The binder covered a surface of a LysR family transcriptional regulator where helices met a pair of short strands and their adjoining loops. Aromatic and aliphatic side chains lay there among small polar residues and several charged ones. The target construct, possibly just one domain of the protein, and the starting nanobody (VHH) had the following sequences.

Target: MDIDALRSFLAFVETGSFTRAAKQINRTQSAFSAQMLKLEDELHVSLFEKEGRNLVLSEAGMSLRAHEEQLVSLHNQAVKQVKLYENKRHLRLGSPEDYND

Starting nanobody: QVQLVESGGGSVQAGGSLRLSCAASGRDFSLYAMAWFRQAPGKERENVAVIYRNGRDTYYAESVKGRFTISRDNAKNTVYLQMNSLKPEDTAVYYCAATRTFTDDYTSEETYSYWGQGTQVTVSS

Predicted complex (target, then binder):
């Protein structure tokens, strides 16, 4: 399950609009739709239902919403923690000025 | 790429019925929302009905509600428009349209990526 697809789903949850969600994440509506179709296929559920003329979250979509904040937050924390070693890597690969003393 | 071919148009007297068919060729018909639009002479093309990919969720323009029924058969890659109690104001070219784009409004022309060439419906008084 692709974390970028979950972030795109969150953009819809936050905006309530497919048009605004696509703009918020700098994707065409076609690319956004393809991400959502792939996510539905991977999960074997429909995440959206029609209410009148508009699409809204299905029960499955509401369940994904309930867990999505935690999934994205954990991913971001993992990346942030790994990146703490970035400066240490540069010091080890650097010139003699990298030595203490 | 999806190709759409409408059939079932023709001339009928007011109060009559017609059933339009739209055969889709291409893959993944079950992922598409399907719609019927119509254009009367000198008027803008307007949405008549929409059927979502699940085959259960539908929308109808107020002018046709209770008289027209949209349905789909995913095994035959076909969408239908059953038109009952036809009126002279239903005279138009009827277009089948398809999209797999998720959108805020399935009644807008801009939502639909694929269109048939249209079939003429003429209702005489």
């Amino acid at each position: 399950m692709d974390i970028d697809a979950l972030r795109s789903f969150l953009a819809f949850v936050e905006t309530g609009s497919f048009t605004r969600a696509a703009k918020q994440i700098n994707r065409t509506q076609s690319a956004f739709s393809a991400q959502m179709l792939k996510l539905e296929d991977e999960l074997h559920v429909s995440l959206f239902e029609k209410e009148g003329r508009n699409l809204v979250l299905s029960e499955a979509g509401m369940s994904l919403r309930a867990h999505e904040e935690q999934l994205v937050s954990l991913h971001n924390q993992a990346v942030k923690q790994v990146k703490l070693y970035e400066n240490k890597r540069h010091l080890r690969l650097g010139s003699p000025e990298d030595y203490n003393d | 790429q999806v190709q759409l071919v409408e059939s079932g148009g023709g001339s009928v007297q007011a109060g009559g019925s017609l059933r339009l068919s739209c055969a889709a060729s291409g893959r993944d018909f079950s992922l598409y929302a399907m719609a019927w639009f119509r254009q009367a002479p000198g008027k803008e093309r307007e949405n008549v009905a929409v059927i979502y990919r699940n085959g259960r969720d539908t929308y109808y323009a107020e002018s046709v509600k209770g008289r027209f029924t949209i349905s789909r058969d995913n095994a035959k890659n076909t969408v239908y428009l059953q038109m009952n109690s036809l009126k002279p104001e239903d005279t138009a070219v009827y277009y089948c349209a398809a999209t797999r784009t998720f959108t805020d409004d399935y009644t807008s022309e801009e939502t639909y990526s694929y269109w048939g060439q249209g079939t003429q419906v003429t209702v005489s008084s």

Residues were numbered sequentially along each chain, without an antibody numbering scheme. All structures and outcomes were computed, and no prediction was checked by experiment. A script chose the swaps, applying them to the best sequence so far, called the working design. The starting nanobody, which could not be placed on the target with confidence, was the first to hold that role.

The first design carried T101I in CDR3 and was a better predicted binder than the starting nanobody. The threonine had no reliable contacts to compare, whereas the isoleucine rested against Q29 in a target helix. Isoleucine keeps the branched shape of threonine but is larger and has no hydroxyl, so it may have offered a better nonpolar surface to the glutamine's methylene groups. This became the working design.

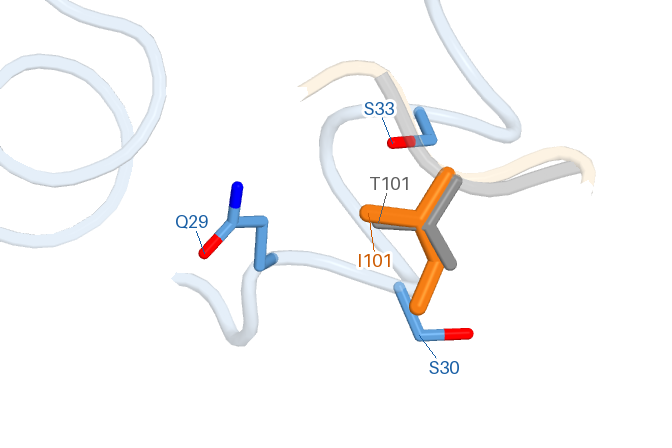
T101I beside target Q29, S30 and S33, with the old side chain in gray, the new one in orange and target residues in blue, as in the other close-ups. Dashes in these pictures mark polar contacts in a single prediction; the text counts only contacts that most of the models share.

Y106F, also in CDR3, gave a poorer predicted binder. The tyrosine had lain against target K50 and L55, but with phenylalanine the complex could no longer be modelled reliably. Only a hydroxyl had been removed, and it had shown no hydrogen bond to the target, so the contacts did not explain the loss. The tyrosine was retained.

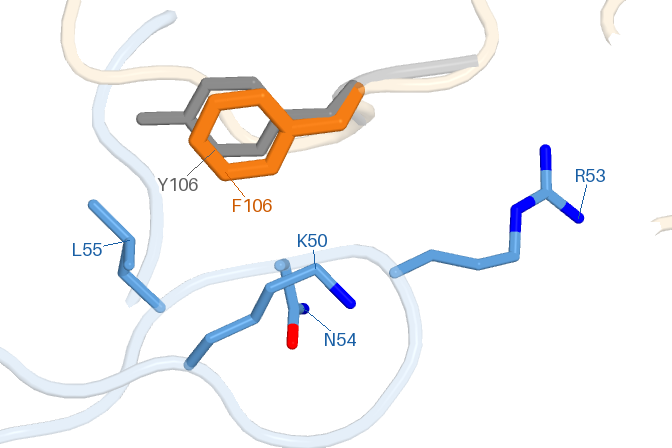
Y106F with target K50, R53, N54 and L55.

With T107M at the next position, the nanobody was a poorer predicted binder than the working design. The threonine had both touched and hydrogen-bonded to R53 in a target loop, while the methionine variant had no dependable placement. A long, nonpolar side chain was probably a weak substitute for a small polar one beside an arginine, and the swap was dropped.

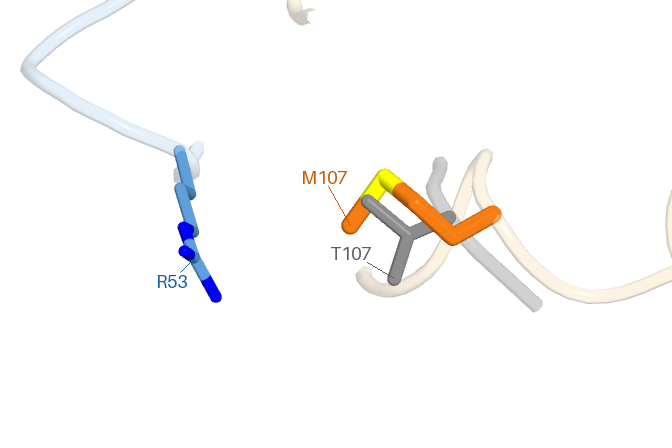
T107M next to target R53.

F102Y, in CDR3, produced a far poorer predicted binder. The phenylalanine had been surrounded by target F18, S33, M36, L37, F48 and L55, with its backbone hydrogen-bonded to Q29 and S33. With tyrosine, the binding position became uncertain. The likely cost lay in forcing a hydroxyl into a largely hydrophobic pocket, where it would need both extra room and a partner to replace the water it had shed.

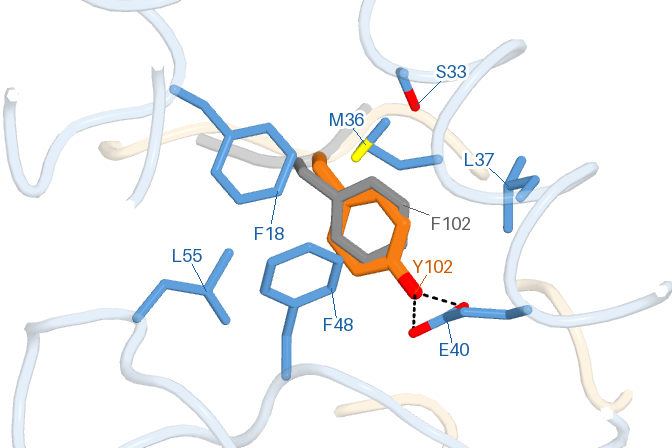
F102Y among target F18, S33, M36, L37, E40, F48 and L55.

The design with F102R was a far poorer predicted binder as well. No trustworthy arrangement replaced the ring's contacts in the pocket. Arginine would have brought a charge among nonpolar side chains, and the nearby target E40 evidently did not compensate. Both swaps suggested that this pocket suited an unsubstituted hydrophobic ring, and F102 stayed.

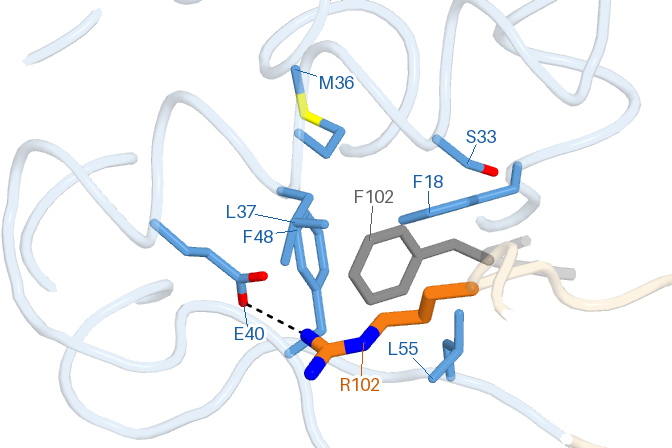
F102R among target F18, S33, M36, L37, E40, F48 and L55.

Y106V made the nanobody a much poorer predicted binder, and its position on the target was left unresolved. Valine is hydrophobic but short, and it probably could not span target K50 and L55 as the tyrosine ring had. The loss exceeded that with phenylalanine, which suggested that the ring itself contributed. The working design was unchanged.

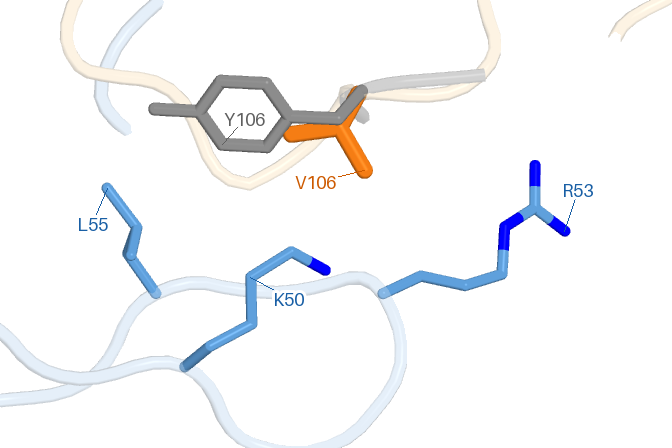
Y106V laid onto the earlier design's pose, with target K50, R53 and L55.

A far poorer predicted binder resulted from D104G in CDR3. The aspartate had sat against target S17 and F18, forming hydrogen bonds with the side chains of S17 and T19 and the backbone of F18 and T19. This resembled a common arrangement in which a carboxylate caps the exposed amide groups at the start of a helix. Glycine could supply none of those side-chain bonds and may also have loosened the loop. The variant had no credible docked position and was set aside.

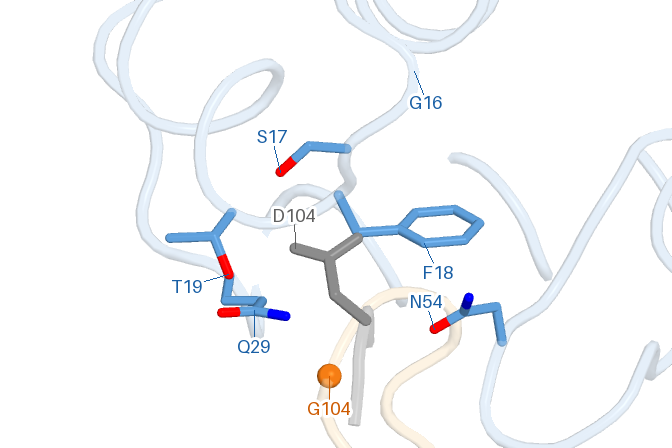
D104G laid onto the earlier design's pose, with target G16, S17, F18, T19, Q29 and N54.

The double swap T103V/D104E was a poorer predicted binder. Binder T103 had only grazed target F18, Q29 and L55, whereas D104 had held the hydrogen bonds just described, and neither replacement could be located with confidence. Glutamate preserves the charge, but its extra methylene may have pushed the carboxylate out of register. Because the valine arrived at the same time, the loss could not be assigned to either swap, and neither was kept.

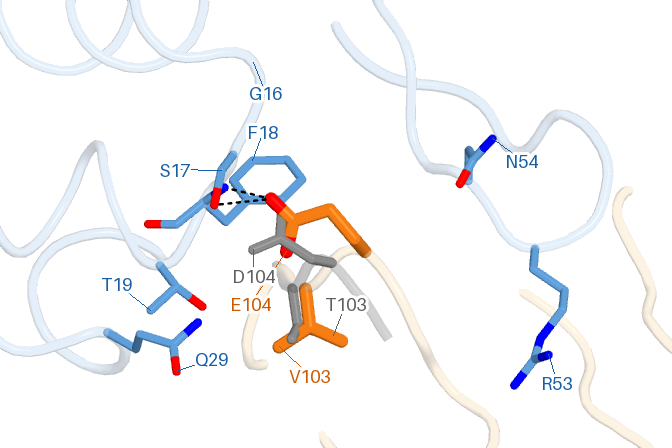
T103V/D104E with target G16, S17, F18, T19, Q29, R53 and N54.

Y106E yielded a far poorer predicted binder. A glutamate might in principle have paired with target K50 or R53, yet no reliable complex emerged. The tyrosine's contact with K50 and L55 seemed to rest on a broad, flat surface, which a flexible acidic side chain could not provide. Position 106 remained tyrosine.

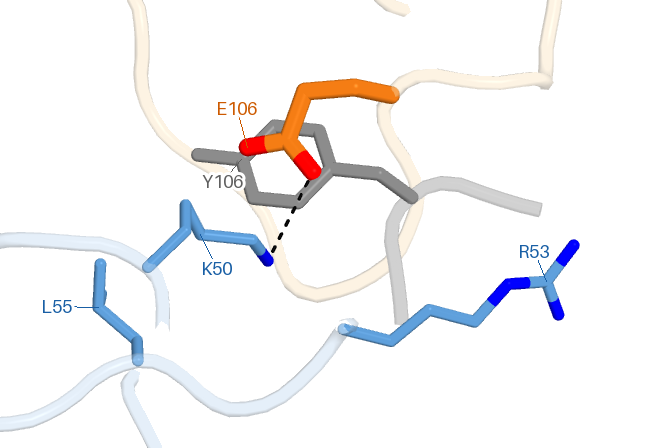
Y106E with target K50, R53 and L55.

In CDR2, Y52W created a far better predicted binder. Like the tyrosine, the tryptophan lay against target K50 and L55, but it added a hydrogen bond to the backbone of target F48. The indole offers a wider face and an NH donor, a combination that plausibly suited a strand presenting both nonpolar surface and a backbone carbonyl. Elsewhere, binder V50 came into contact with target K50, and binder I101 shifted from Q29 to S30, so a small resettling of the interface may have contributed. The working design now carried Y52W/T101I.

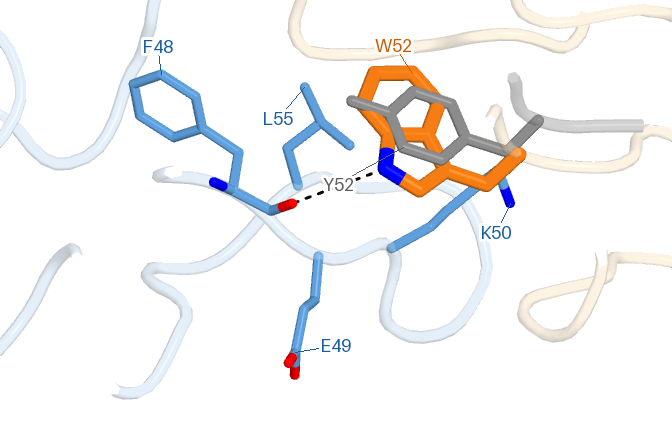
Y52W with target F48, E49, K50 and L55.

On this background, Y106M was a far poorer predicted binder. The tyrosine's contacts with target K50 and L55 gave way to a hydrogen bond between the backbones of binder M106 and target R53. The nanobody's own R53 gained contact with target L37, but binder D57 lost its hydrogen bond to the K50 backbone and I101 left S30. A flexible hydrophobic chain apparently could not stand in for the ring, and the effects reached into CDR2. The swap was discarded.

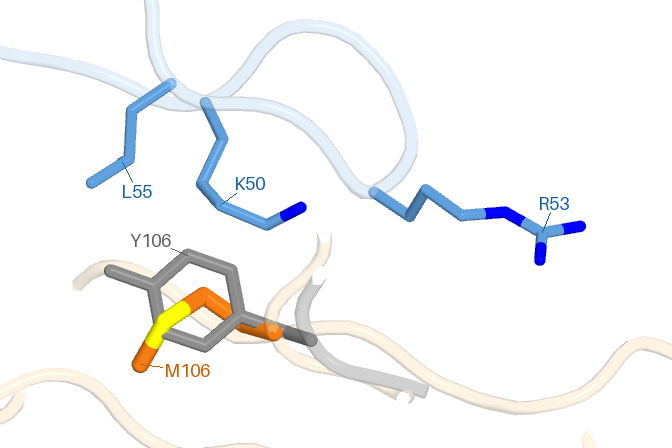
Y106M with target K50, R53 and L55.

V50P/Y59F, both in CDR2, left the nanobody about as good a predicted binder as before. The proline did not maintain the valine's contact with target K50, and the phenylalanine stayed against target R53 but no longer met G52. Those lost contacts were probably peripheral, although opposing effects of the two swaps could not be excluded. The working design stood.

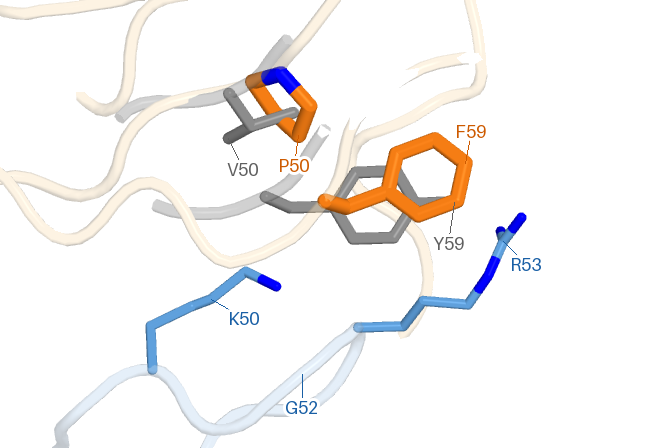
V50P/Y59F with target K50, G52 and R53.

Another CDR2 pair, D57G/Y59Q, gave a better predicted binder. The aspartate had leaned on target K50 and hydrogen-bonded to its backbone, whereas the glycine merely brushed that residue. The glutamine gave up the tyrosine's contact with G52, stayed against target R53 and formed a hydrogen bond to K50. Binder W52 also gained contact with target E49, while binder D105 lost a salt bridge with target R53. Removing the aspartate may have made room and eased repulsion near E49, with the glutamine supplying a new polar partner for the lysine, but neither swap was tested alone. Both entered the working design.

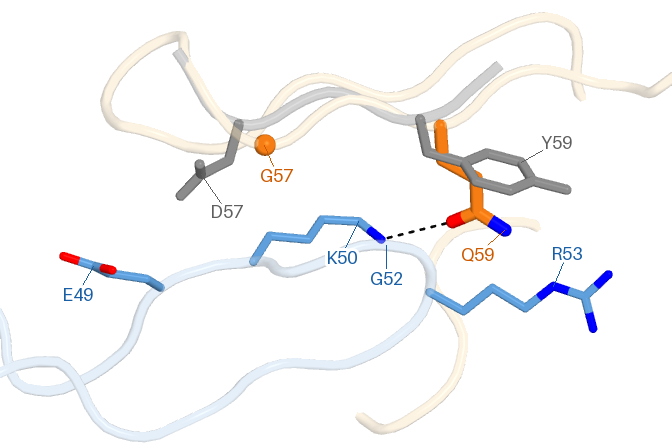
D57G/Y59Q with target E49, K50, G52 and R53.

The design with E110S in CDR3 was neither a better nor a poorer predicted binder to any clear degree. Neither glutamate nor serine made persistent contact with the target, which was consistent with a position outside the interface. The swap was not carried forward.

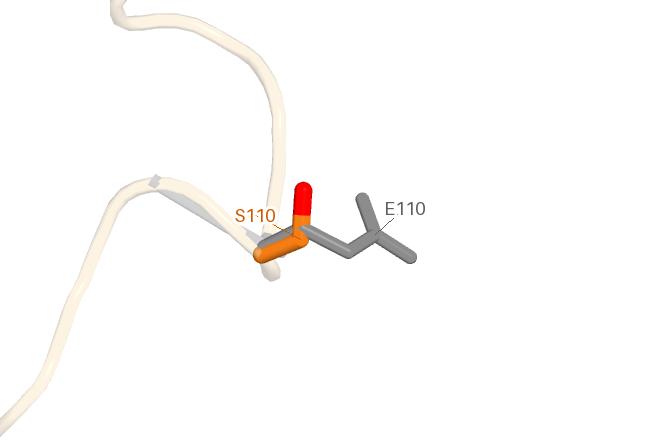
E110S, with no target residue close enough to be drawn.

L31I in CDR1 produced an essentially equivalent predicted binder. The leucine had made no lasting contact, whereas the isoleucine reached target L37. That residue already lay against binder F102, and a further touch at the rim of the pocket may have added little. The leucine remained.

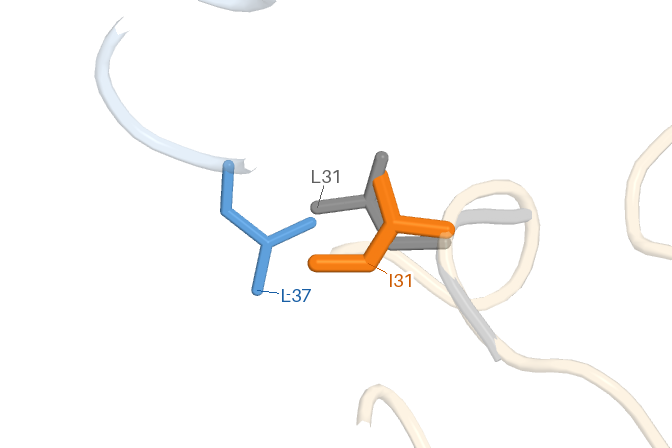
L31I beside target L37.

After N54S in CDR2, the nanobody was much the same predicted binder. The asparagine had only skimmed target E49, while the serine formed a hydrogen bond to it. Such a bond, if exposed to solvent, largely replaces bonds to water, which may explain the absence of a gain. The swap was not adopted.

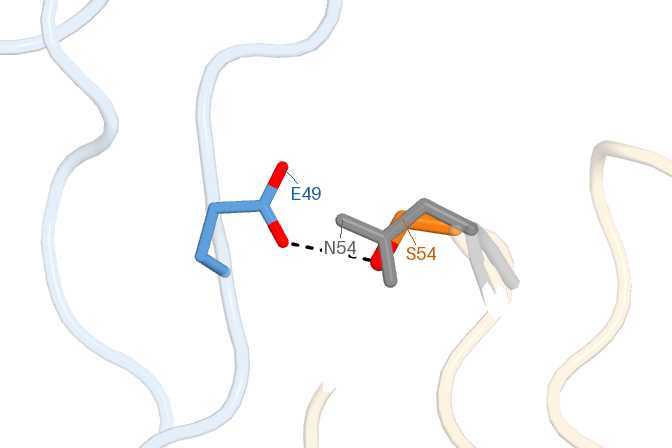
N54S beside target E49.

Y106R gave a far poorer predicted binder, for which no dependable complex was obtained. Arginine has a planar tip, but it would have placed a positive charge beside target K50 while removing the ring that covered K50 and L55. As with the other nonaromatic replacements, the missing ring was a likely cause, and the tyrosine was kept.

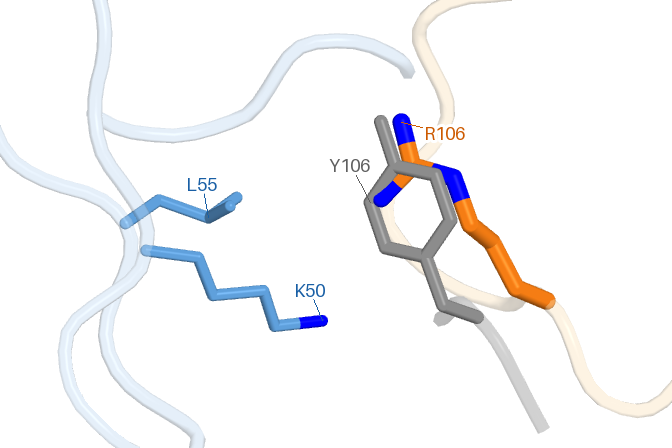
Y106R with target K50 and L55.

The best design overall therefore carried Y52W/D57G/Y59Q/T101I. It was a far better predicted binder than the starting nanobody, and its interface was modelled with confidence.

Final nanobody: QVQLVESGGGSVQAGGSLRLSCAASGRDFSLYAMAWFRQAPGKERENVAVIWRNGRGTQYAESVKGRFTISRDNAKNTVYLQMNSLKPEDTAVYYCAATRIFTDDYTSEETYSYWGQGTQVTVSS

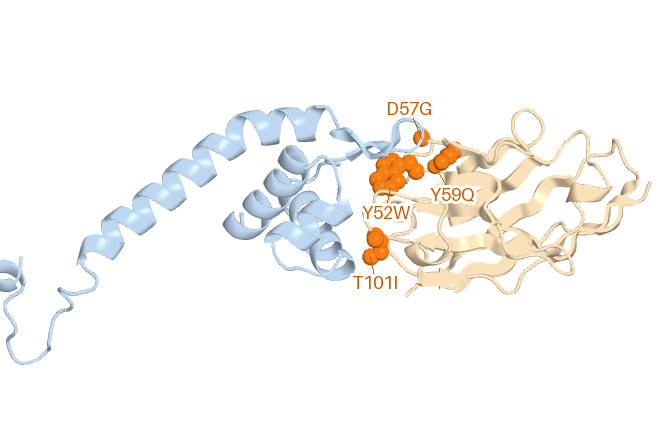
The whole final complex, with the target in pale blue, the binder in pale orange and the side chains that differ from the start as orange spheres.

Taken together, the predictions favored a CDR3 with phenylalanine at 102 in the pocket formed by target F18, S33, M36, L37, F48 and L55, a short carboxylate at 104 facing target S17, F18 and T19, and tyrosine at 106 across target K50 and L55. Isoleucine was preferred to threonine at 101, beside the target helix, and threonine to methionine at 107. In CDR2 they favored tryptophan at 52, covering the target strands and bonding to the F48 backbone, together with glycine at 57 and glutamine at 59 as a pair around target K50. Binder R53 formed a salt bridge with target E40 and binder R100 lay against L37, although neither position was varied. Extra contacts from binder positions 31 and 54 brought no clear predicted benefit. The changes to avoid, by these predictions, were a hydroxyl or positive charge in the pocket at 102, removal of the carboxylate at 104, and replacement of the tyrosine at 106, above all with a nonaromatic side chain.